Designing a nanobody against a helix-turn-helix protein

The target is a helix-turn-helix type 11 domain-containing protein from Desulfobacterales, and the sequence used may be just one domain of it.

Target sequence: MSMDQLNKIKEILENHVGKENQISSGDIGPQIGIQEDATHVQVRNLIREAIEKLRIPIGGSSRGYYLIKDEAELKQYTDSIDKRMEKMKKRKEIIEQAFDEYY

Starting nanobody: QVQLQESGGGLVQPGGSLRLSCAASGSTFGIDEMGWYRQAPGKQRELVAAIDYAGNTDYADSVKGRFTISRDNAKNTVYLQMNSLKPEDTAVYYCTAWDIFTGENYWGQGTQVTVSS

The two are predicted to dock like this:
Amino acid sequence: MSMDQLNKIKEILENHVGKENQISSGDIGPQIGIQEDATHVQVRNLIREAIEKLRIPIGGSSRGYYLIKDEAELKQYTDSIDKRMEKMKKRKEIIEQAFDEYY
Amino acid sequence: QVQLQESGGGLVQPGGSLRLSCAASGSTFGIDEMGWYRQAPGKQRELVAAIDYAGNTDYADSVKGRFTISRDNAKNTVYLQMNSLKPEDTAVYYCTAWDIFTGENYWGQGTQVTVSS
């Protein structure tokens, strides 16, 4: 069941706390009954669902997934998102200014 | 879809240097961690260096102090400066890019680095 797989992901990641203790998608899949190709689409979708539905602070990288352990690791994750939000804000401001200047 | 274009590999003598580059194109908005893995014949692919969108770096112990990773976010390009090269650095080096929103990894086709007398 999908919820059963989400709970298994939670249990796995509780044994992989911190960025230095990641587990790969390829190692997660078999433990939760998933056999898939090297793209790991099903595992990646379930990780996203685990964050949203079980409210688990899961970080990731090319190496896999980990439980974010403290505020320093959280900040590393959110700084990347904040930089993207800043870029989008600047793009919005530029097009608004261009519109005002053109007309 | 993301495409990775690698460059900079080749043949070099021990103690020499190479600089790898990798540019990402396509749907790059979510690309966060970029970096390099390497694979020598008969060995497993291993992480060499990684850098995230915010600039945090990570290095394999075997390359610390010799290799430096950097990136240019405006160009979606990552660089690996490889100094003091050793024969054991001989491998195919694969550029990677990881999307923070989807969790997807993208891989380049690889570039050969050969360190030999």

The site spans target helices bearing Arg44, Arg48 and the stretch from Gln76 to Met88, along with strand residue Gly60 and the adjoining loop of Ser61, Ser62 and Arg63. Numbering runs sequentially along each chain, with no antibody scheme. All structures and binding outcomes here are computer predictions, and none is a measurement. Each mutant is built on and compared with the template, the best design so far.

What happens when the nanobody's CDR3 takes Trp98 to Gln and Gly103 to Tyr? Result: predicted affinity falls. Gln98 keeps the hydrogen bond to the target's Ser61 backbone but gives up the ring's contact with Gly60 and Ser62. Tyr103 adds contacts, including hydrogen bonds to the target's Ile58 backbone and Tyr77. Losing the broad tryptophan surface may outweigh these, though the two mutations cannot be separated.

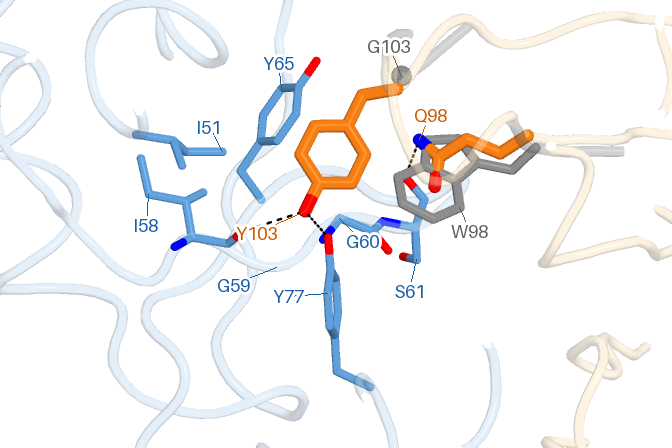
Trp98 to Gln and Gly103 to Tyr near the target's Gly60, Ser61, Tyr65 and Tyr77, with old side chains gray, new ones orange and target residues blue. Here and below, any dashes link polar atoms that lie close in one sampled model; the description keeps to bonds found in a majority of the models.

How does Glu33 to Tyr in CDR1 fare alongside Gly103 to Ser? Result: the mutant is predicted to bind far more weakly. In the template, Glu33 hydrogen-bonds to the target's Ser62 and pairs with Arg63, while Gly103 hardly meets the target. The mutant cannot be placed reliably, so its contacts are unknown.

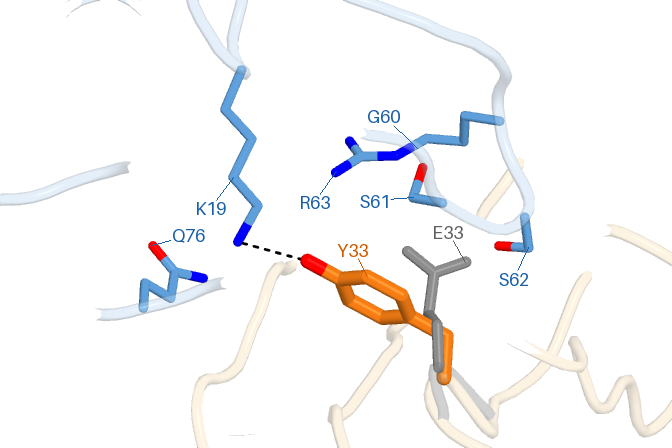
Glu33 to Tyr beside the target's Ser61, Ser62 and Arg63.

What about Asp58 to Tyr in CDR2? Result: predicted affinity is essentially unchanged. Tyrosine only grazes the target's Arg63, and the salt bridges to that arginine from the binder's Asp58 and Glu33 both disappear. These charge pairs seem to contribute little.

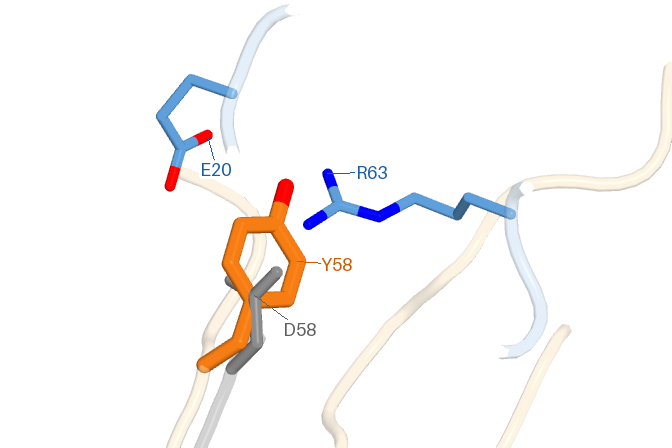
Asp58 to Tyr near the target's Glu20 and Arg63.

Does Asp52 to His, also in CDR2, make a difference? Result: the modelled interaction stays about as strong. Aspartate merely brushes the target's Ser80, and histidine does the same to Ser80 and Lys19, which suggests a peripheral position.

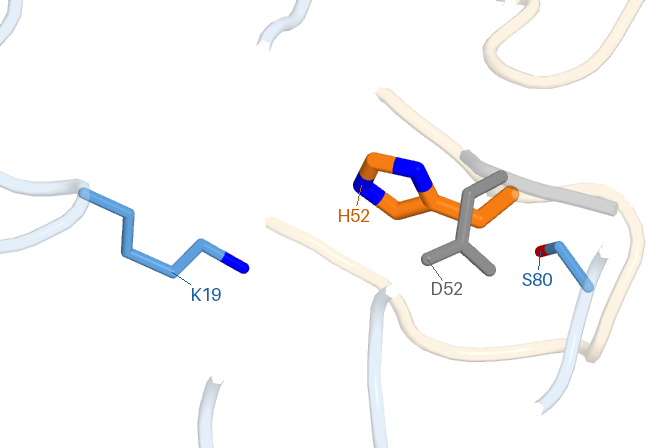
Asp52 to His near the target's Lys19 and Ser80.

What follows from Asp32 to Arg in CDR1? Result: this mutation is predicted to diminish binding. Asp32 forms a salt bridge with the target's Arg84. Arginine keeps a hydrogen bond to Ser80 and adds one to the Tyr77 backbone, but a positive side chain cannot pair with Arg84, which probably explains the drop.

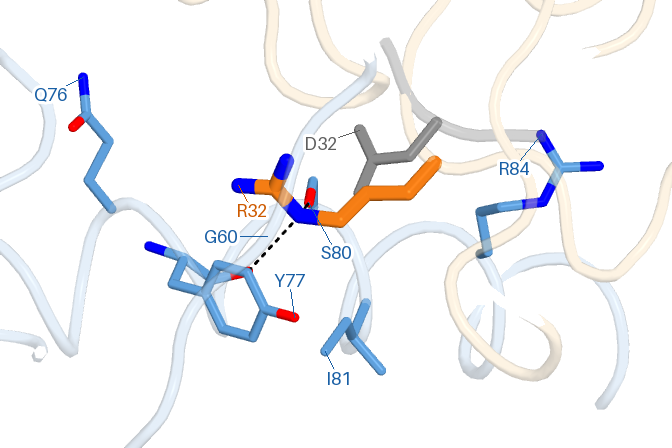
Arg in place of Asp32, among the target's Tyr77, Ser80 and Arg84.

How do Trp98 to Leu and Glu104 to Asp work together in CDR3? Result: predicted affinity falls sharply, and the model finds no dependable arrangement for the complex. Trp98 covers the target's Gly60 to Ser62 in the template, and Glu104 rests against Arg44. Both mutants lacking the tryptophan point to a need for its large ring, but each carries a second mutation.

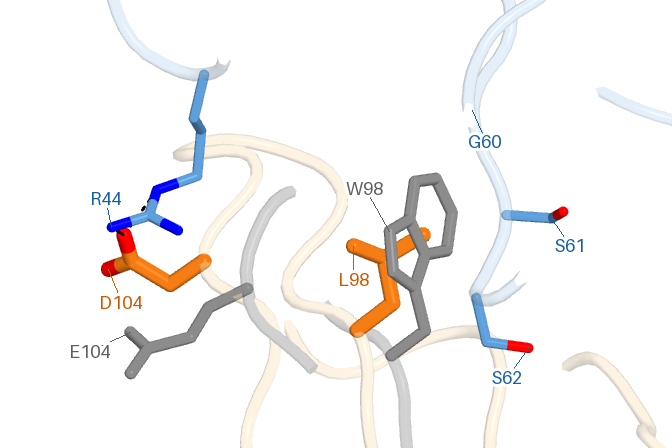
Trp98 to Leu and Glu104 to Asp, with the target's Arg44, Gly60, Ser61 and Ser62.

What comes of pairing Asp52 to Asn with Tyr53 to Trp in CDR2? Result: the modelled interaction gets weaker. Asn52 gains a hydrogen bond to the target's Gln76 backbone. Tyr53 lies against the target's Lys83 and Arg84, whereas tryptophan keeps only Lys83. The bigger ring may fit this helix face poorly, though either mutation could be responsible.

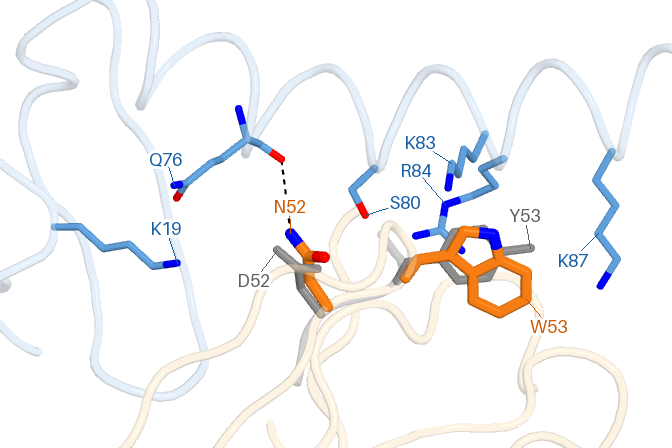
Asp52 to Asn and Tyr53 to Trp near the target's Gln76, Ser80, Lys83 and Arg84.

What does the neighbouring Ala54 to Phe do? Result: it is predicted to diminish binding greatly. Alanine sits against the target's Asp79, and phenylalanine reaches Ser80 as well. Elsewhere, the binder's Asp32 loses its salt bridge to Arg84 and framework residue Tyr37 loses its hydrogen bond to Ser62. The bulky ring probably pushes the binder out of position.

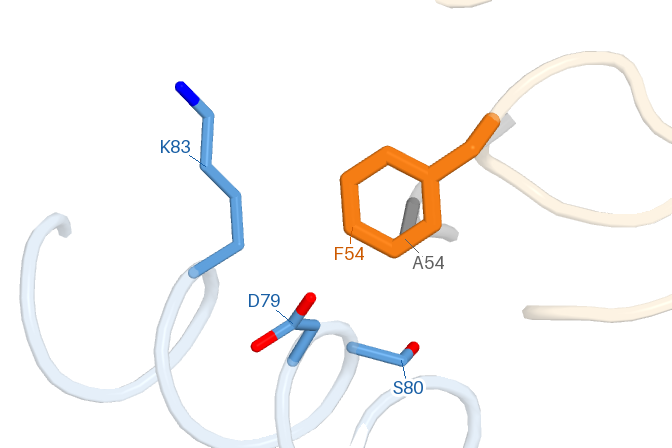
Ala54 to Phe beside the target's Asp79, Ser80 and Lys83.

And Tyr53 to Lys? Result: the mutant is predicted to bind much more weakly. Lysine still touches the target's Arg84, but it brings a positive charge close to both Arg84 and Lys87, where tyrosine is neutral. Repulsion is the likely cause.

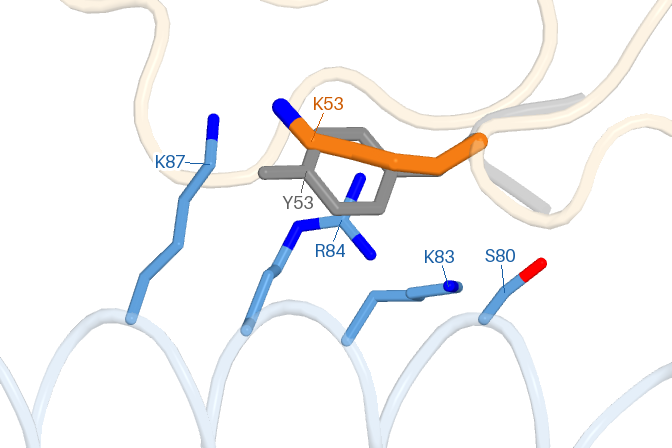
Tyr53 to Lys facing the target's Lys83, Arg84 and Lys87.

What is the effect of Glu33 to Asp with Thr102 to Ser in CDR3? Result: predicted affinity drops. Ser102 preserves the backbone hydrogen bond to the target's Arg44. Asp33 still bonds to the target's Ser62 but no longer pairs with Arg63, and the binder's Tyr37 comes away from Ser62. Since the Arg63 pairing seems dispensable, a disturbed fit around Ser62 is more plausible, although neither mutation is tested alone.

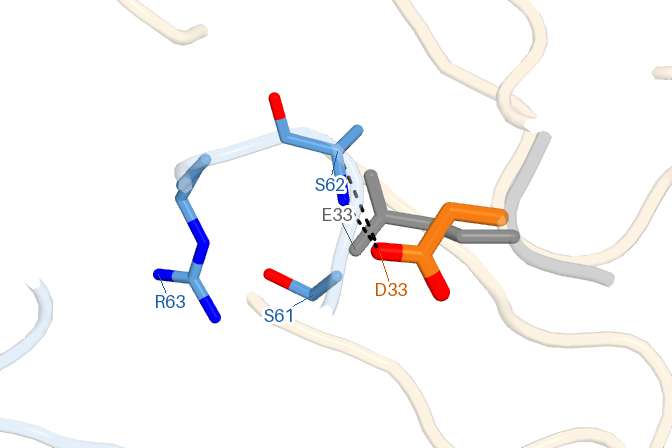
Glu33 to Asp next to the target's Ser61, Ser62 and Arg63.

How does Tyr53 to Ser compare with the template? Result: predicted binding is about level. Serine trades the ring's contact with the target's Lys83 and Arg84 for a hydrogen bond to Arg84. A small polar group can apparently stand in for the aromatic one.

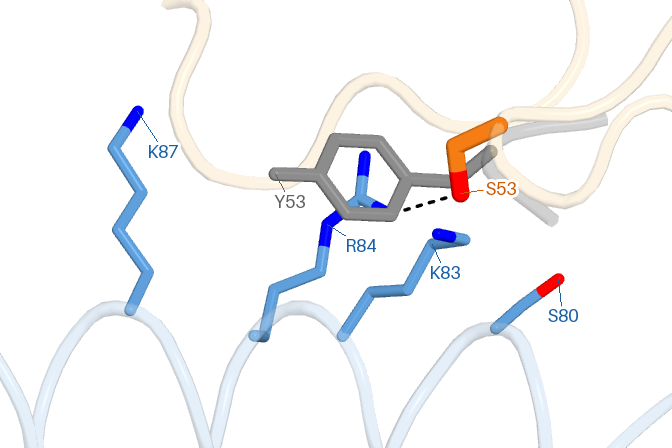
Tyr53 to Ser near the target's Ser80, Lys83, Arg84 and Lys87.

What does Glu33 to Tyr do on its own? Result: the modelled interaction gets far weaker. Tyrosine touches only the target's Ser61, losing glutamate's hydrogen bonds to Ser62 and its salt bridge to Arg63. The binder's Tyr37 also loses Ser62. This mutation alone could therefore account for the earlier result with Gly103 to Ser.

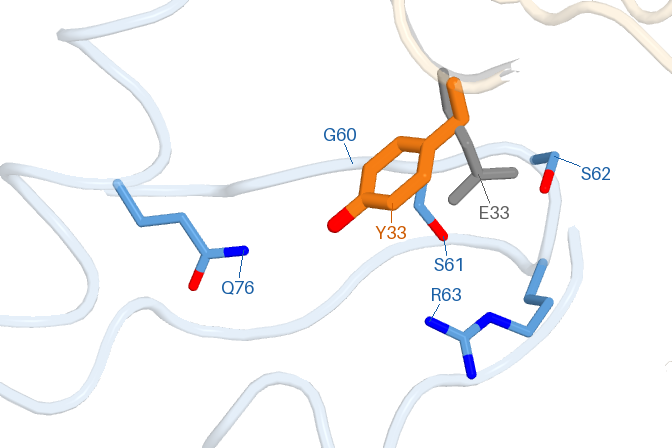
Tyr replacing Glu33, with the target's Gly60, Ser61, Ser62 and Arg63.

What about lengthening Asp58 to Glu? Result: predicted affinity holds roughly steady. Glutamate makes the same salt bridge with the target's Arg63. Together with the tyrosine mutant, this suggests a tolerant position.

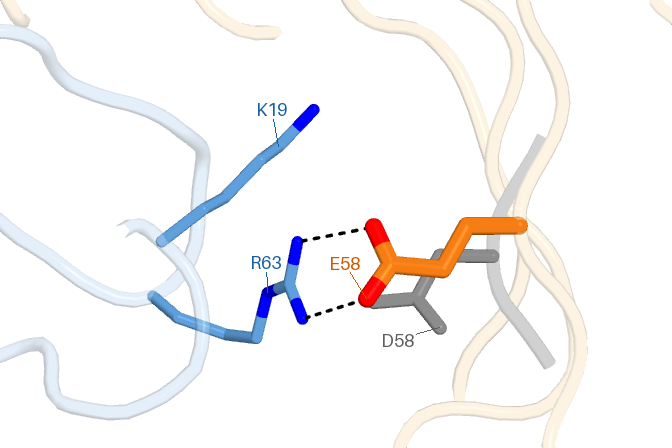
Asp58 to Glu near the target's Lys19 and Arg63.

How does Asn105 to Phe in CDR3 fare? Result: the mutant is predicted to bind more weakly. Both side chains touch the target's Ser62, but only asparagine hydrogen-bonds to its backbone. That loop appears to need a polar partner here.

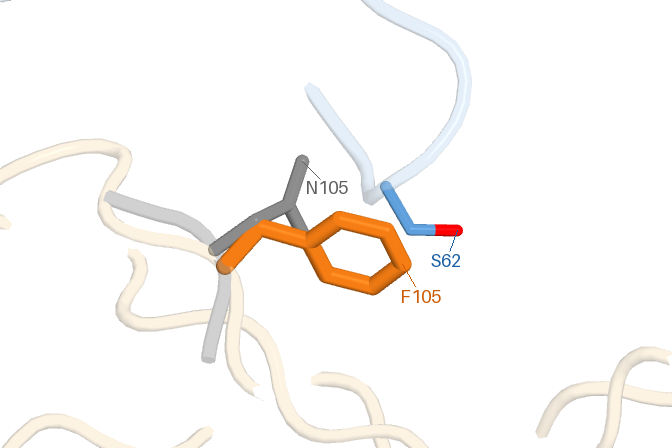
Asn105 to Phe beside the target's Ser62.

What happens with Gly30 to Asn in CDR1 plus Asn56 to His in CDR2? Result: the pair is predicted to boost binding. Position 30 loses its backbone hydrogen bond to the target's Arg84 and now only skims it. His56 keeps asparagine's contact with the target's Gln76 and extends to Asp79, while the binder's Ala54 gains contact with Ser80. Wider coverage of this helix may help, but neither mutation can be credited alone. This mutant becomes the template.

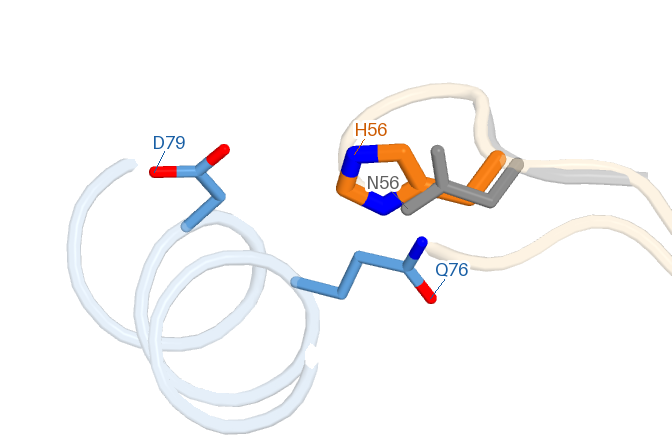
Asn56 to His next to the target's Gln76 and Asp79.

On this template, what does Tyr53 to Asn do? Result: predicted affinity rises. Tyrosine lies against the target's Ser80, Lys83 and Arg84. Asparagine leaves Arg84 but hydrogen-bonds to both the side chain and backbone of Ser80. In CDR1, Phe29 gains a backbone hydrogen bond to the target's Lys87, and Asn30 gains one to Arg84. These gains seem to outweigh the loss of the Asp32 bond to Ser80 and the Glu33 pairing with Arg63. The mutation joins the template.

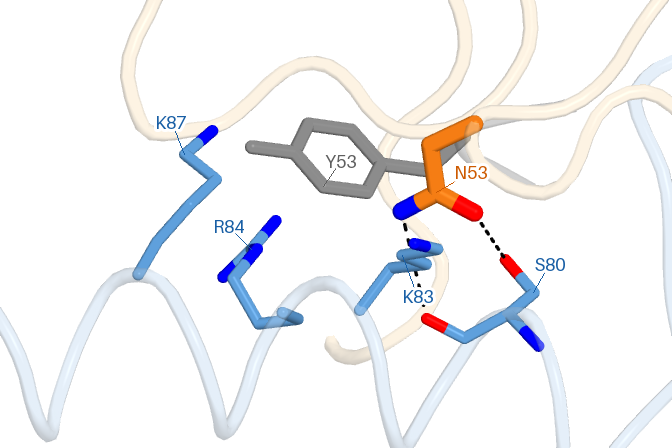
Tyr53 to Asn among the target's Ser80, Lys83, Arg84 and Lys87.

What follows from Asn53 to Phe combined with Ala54 to Gly? Result: the modelled interaction gets weaker. Both positions bond to the target's Ser80 through their backbones, but asparagine's polar side chain is gone, as is alanine's contact with Asp79 and Lys83. The binder's Phe29 also loses its hydrogen bonds to Arg84 and Lys87. Either mutation may contribute, and neither is kept.

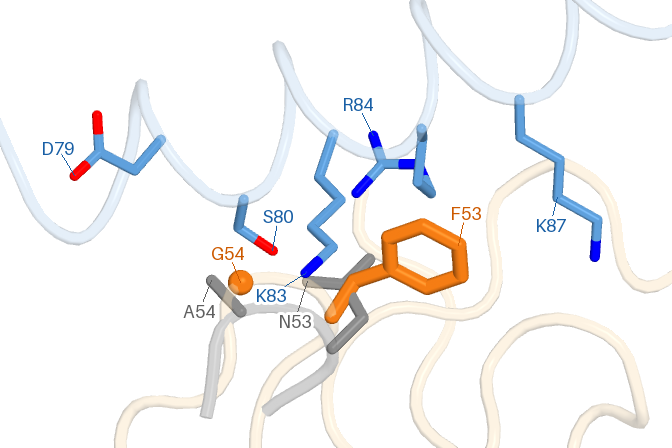
Asn53 to Phe and Ala54 to Gly near the target's Asp79, Ser80, Lys83 and Arg84.

The best design overall carries Gly30 to Asn, Tyr53 to Asn and Asn56 to His. It is predicted to bind far more tightly than the starting nanobody, and its interface is modelled with confidence.

Final nanobody: QVQLQESGGGLVQPGGSLRLSCAASGSTFNIDEMGWYRQAPGKQRELVAAIDNAGHTDYADSVKGRFTISRDNAKNTVYLQMNSLKPEDTAVYYCTAWDIFTGENYWGQGTQVTVSS

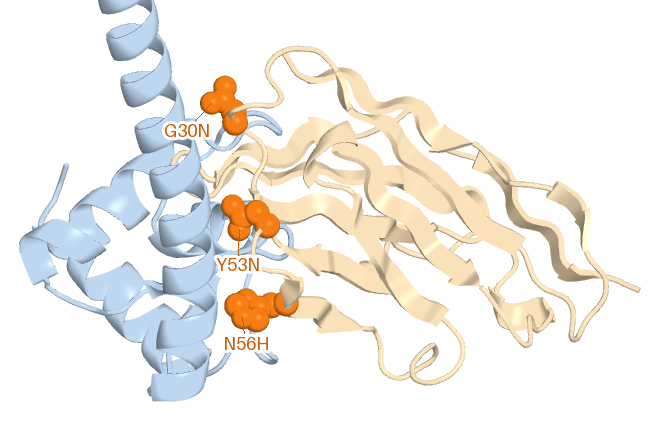
The final complex, with the target pale blue, the binder pale orange and the side chains that differ from the start as orange spheres.

The predictions favor a binder that holds two patches of this target. At the loop around Ser62, they favor Glu33, Tyr37 and Asn105 as hydrogen-bonding partners, and probably the broad ring of Trp98. Salt bridges to the target's Arg63 appear optional, and binder position 58 accepts aspartate, glutamate or tyrosine.

Along the target's helix from Gln76 to Met88, they favor an acid at binder position 32 facing Arg84, a compact neutral hydrogen-bonding residue at 53, with asparagine best, and a small alanine at 54. The best design also has His56 bonding to the target's Asp79, Asp99 pairing with Arg84, and the CDR1 backbone bonding to Arg84 and Lys87. The substitutions to avoid are positive charges at binder positions 32 and 53, and aromatic rings at 33, 54 and 105.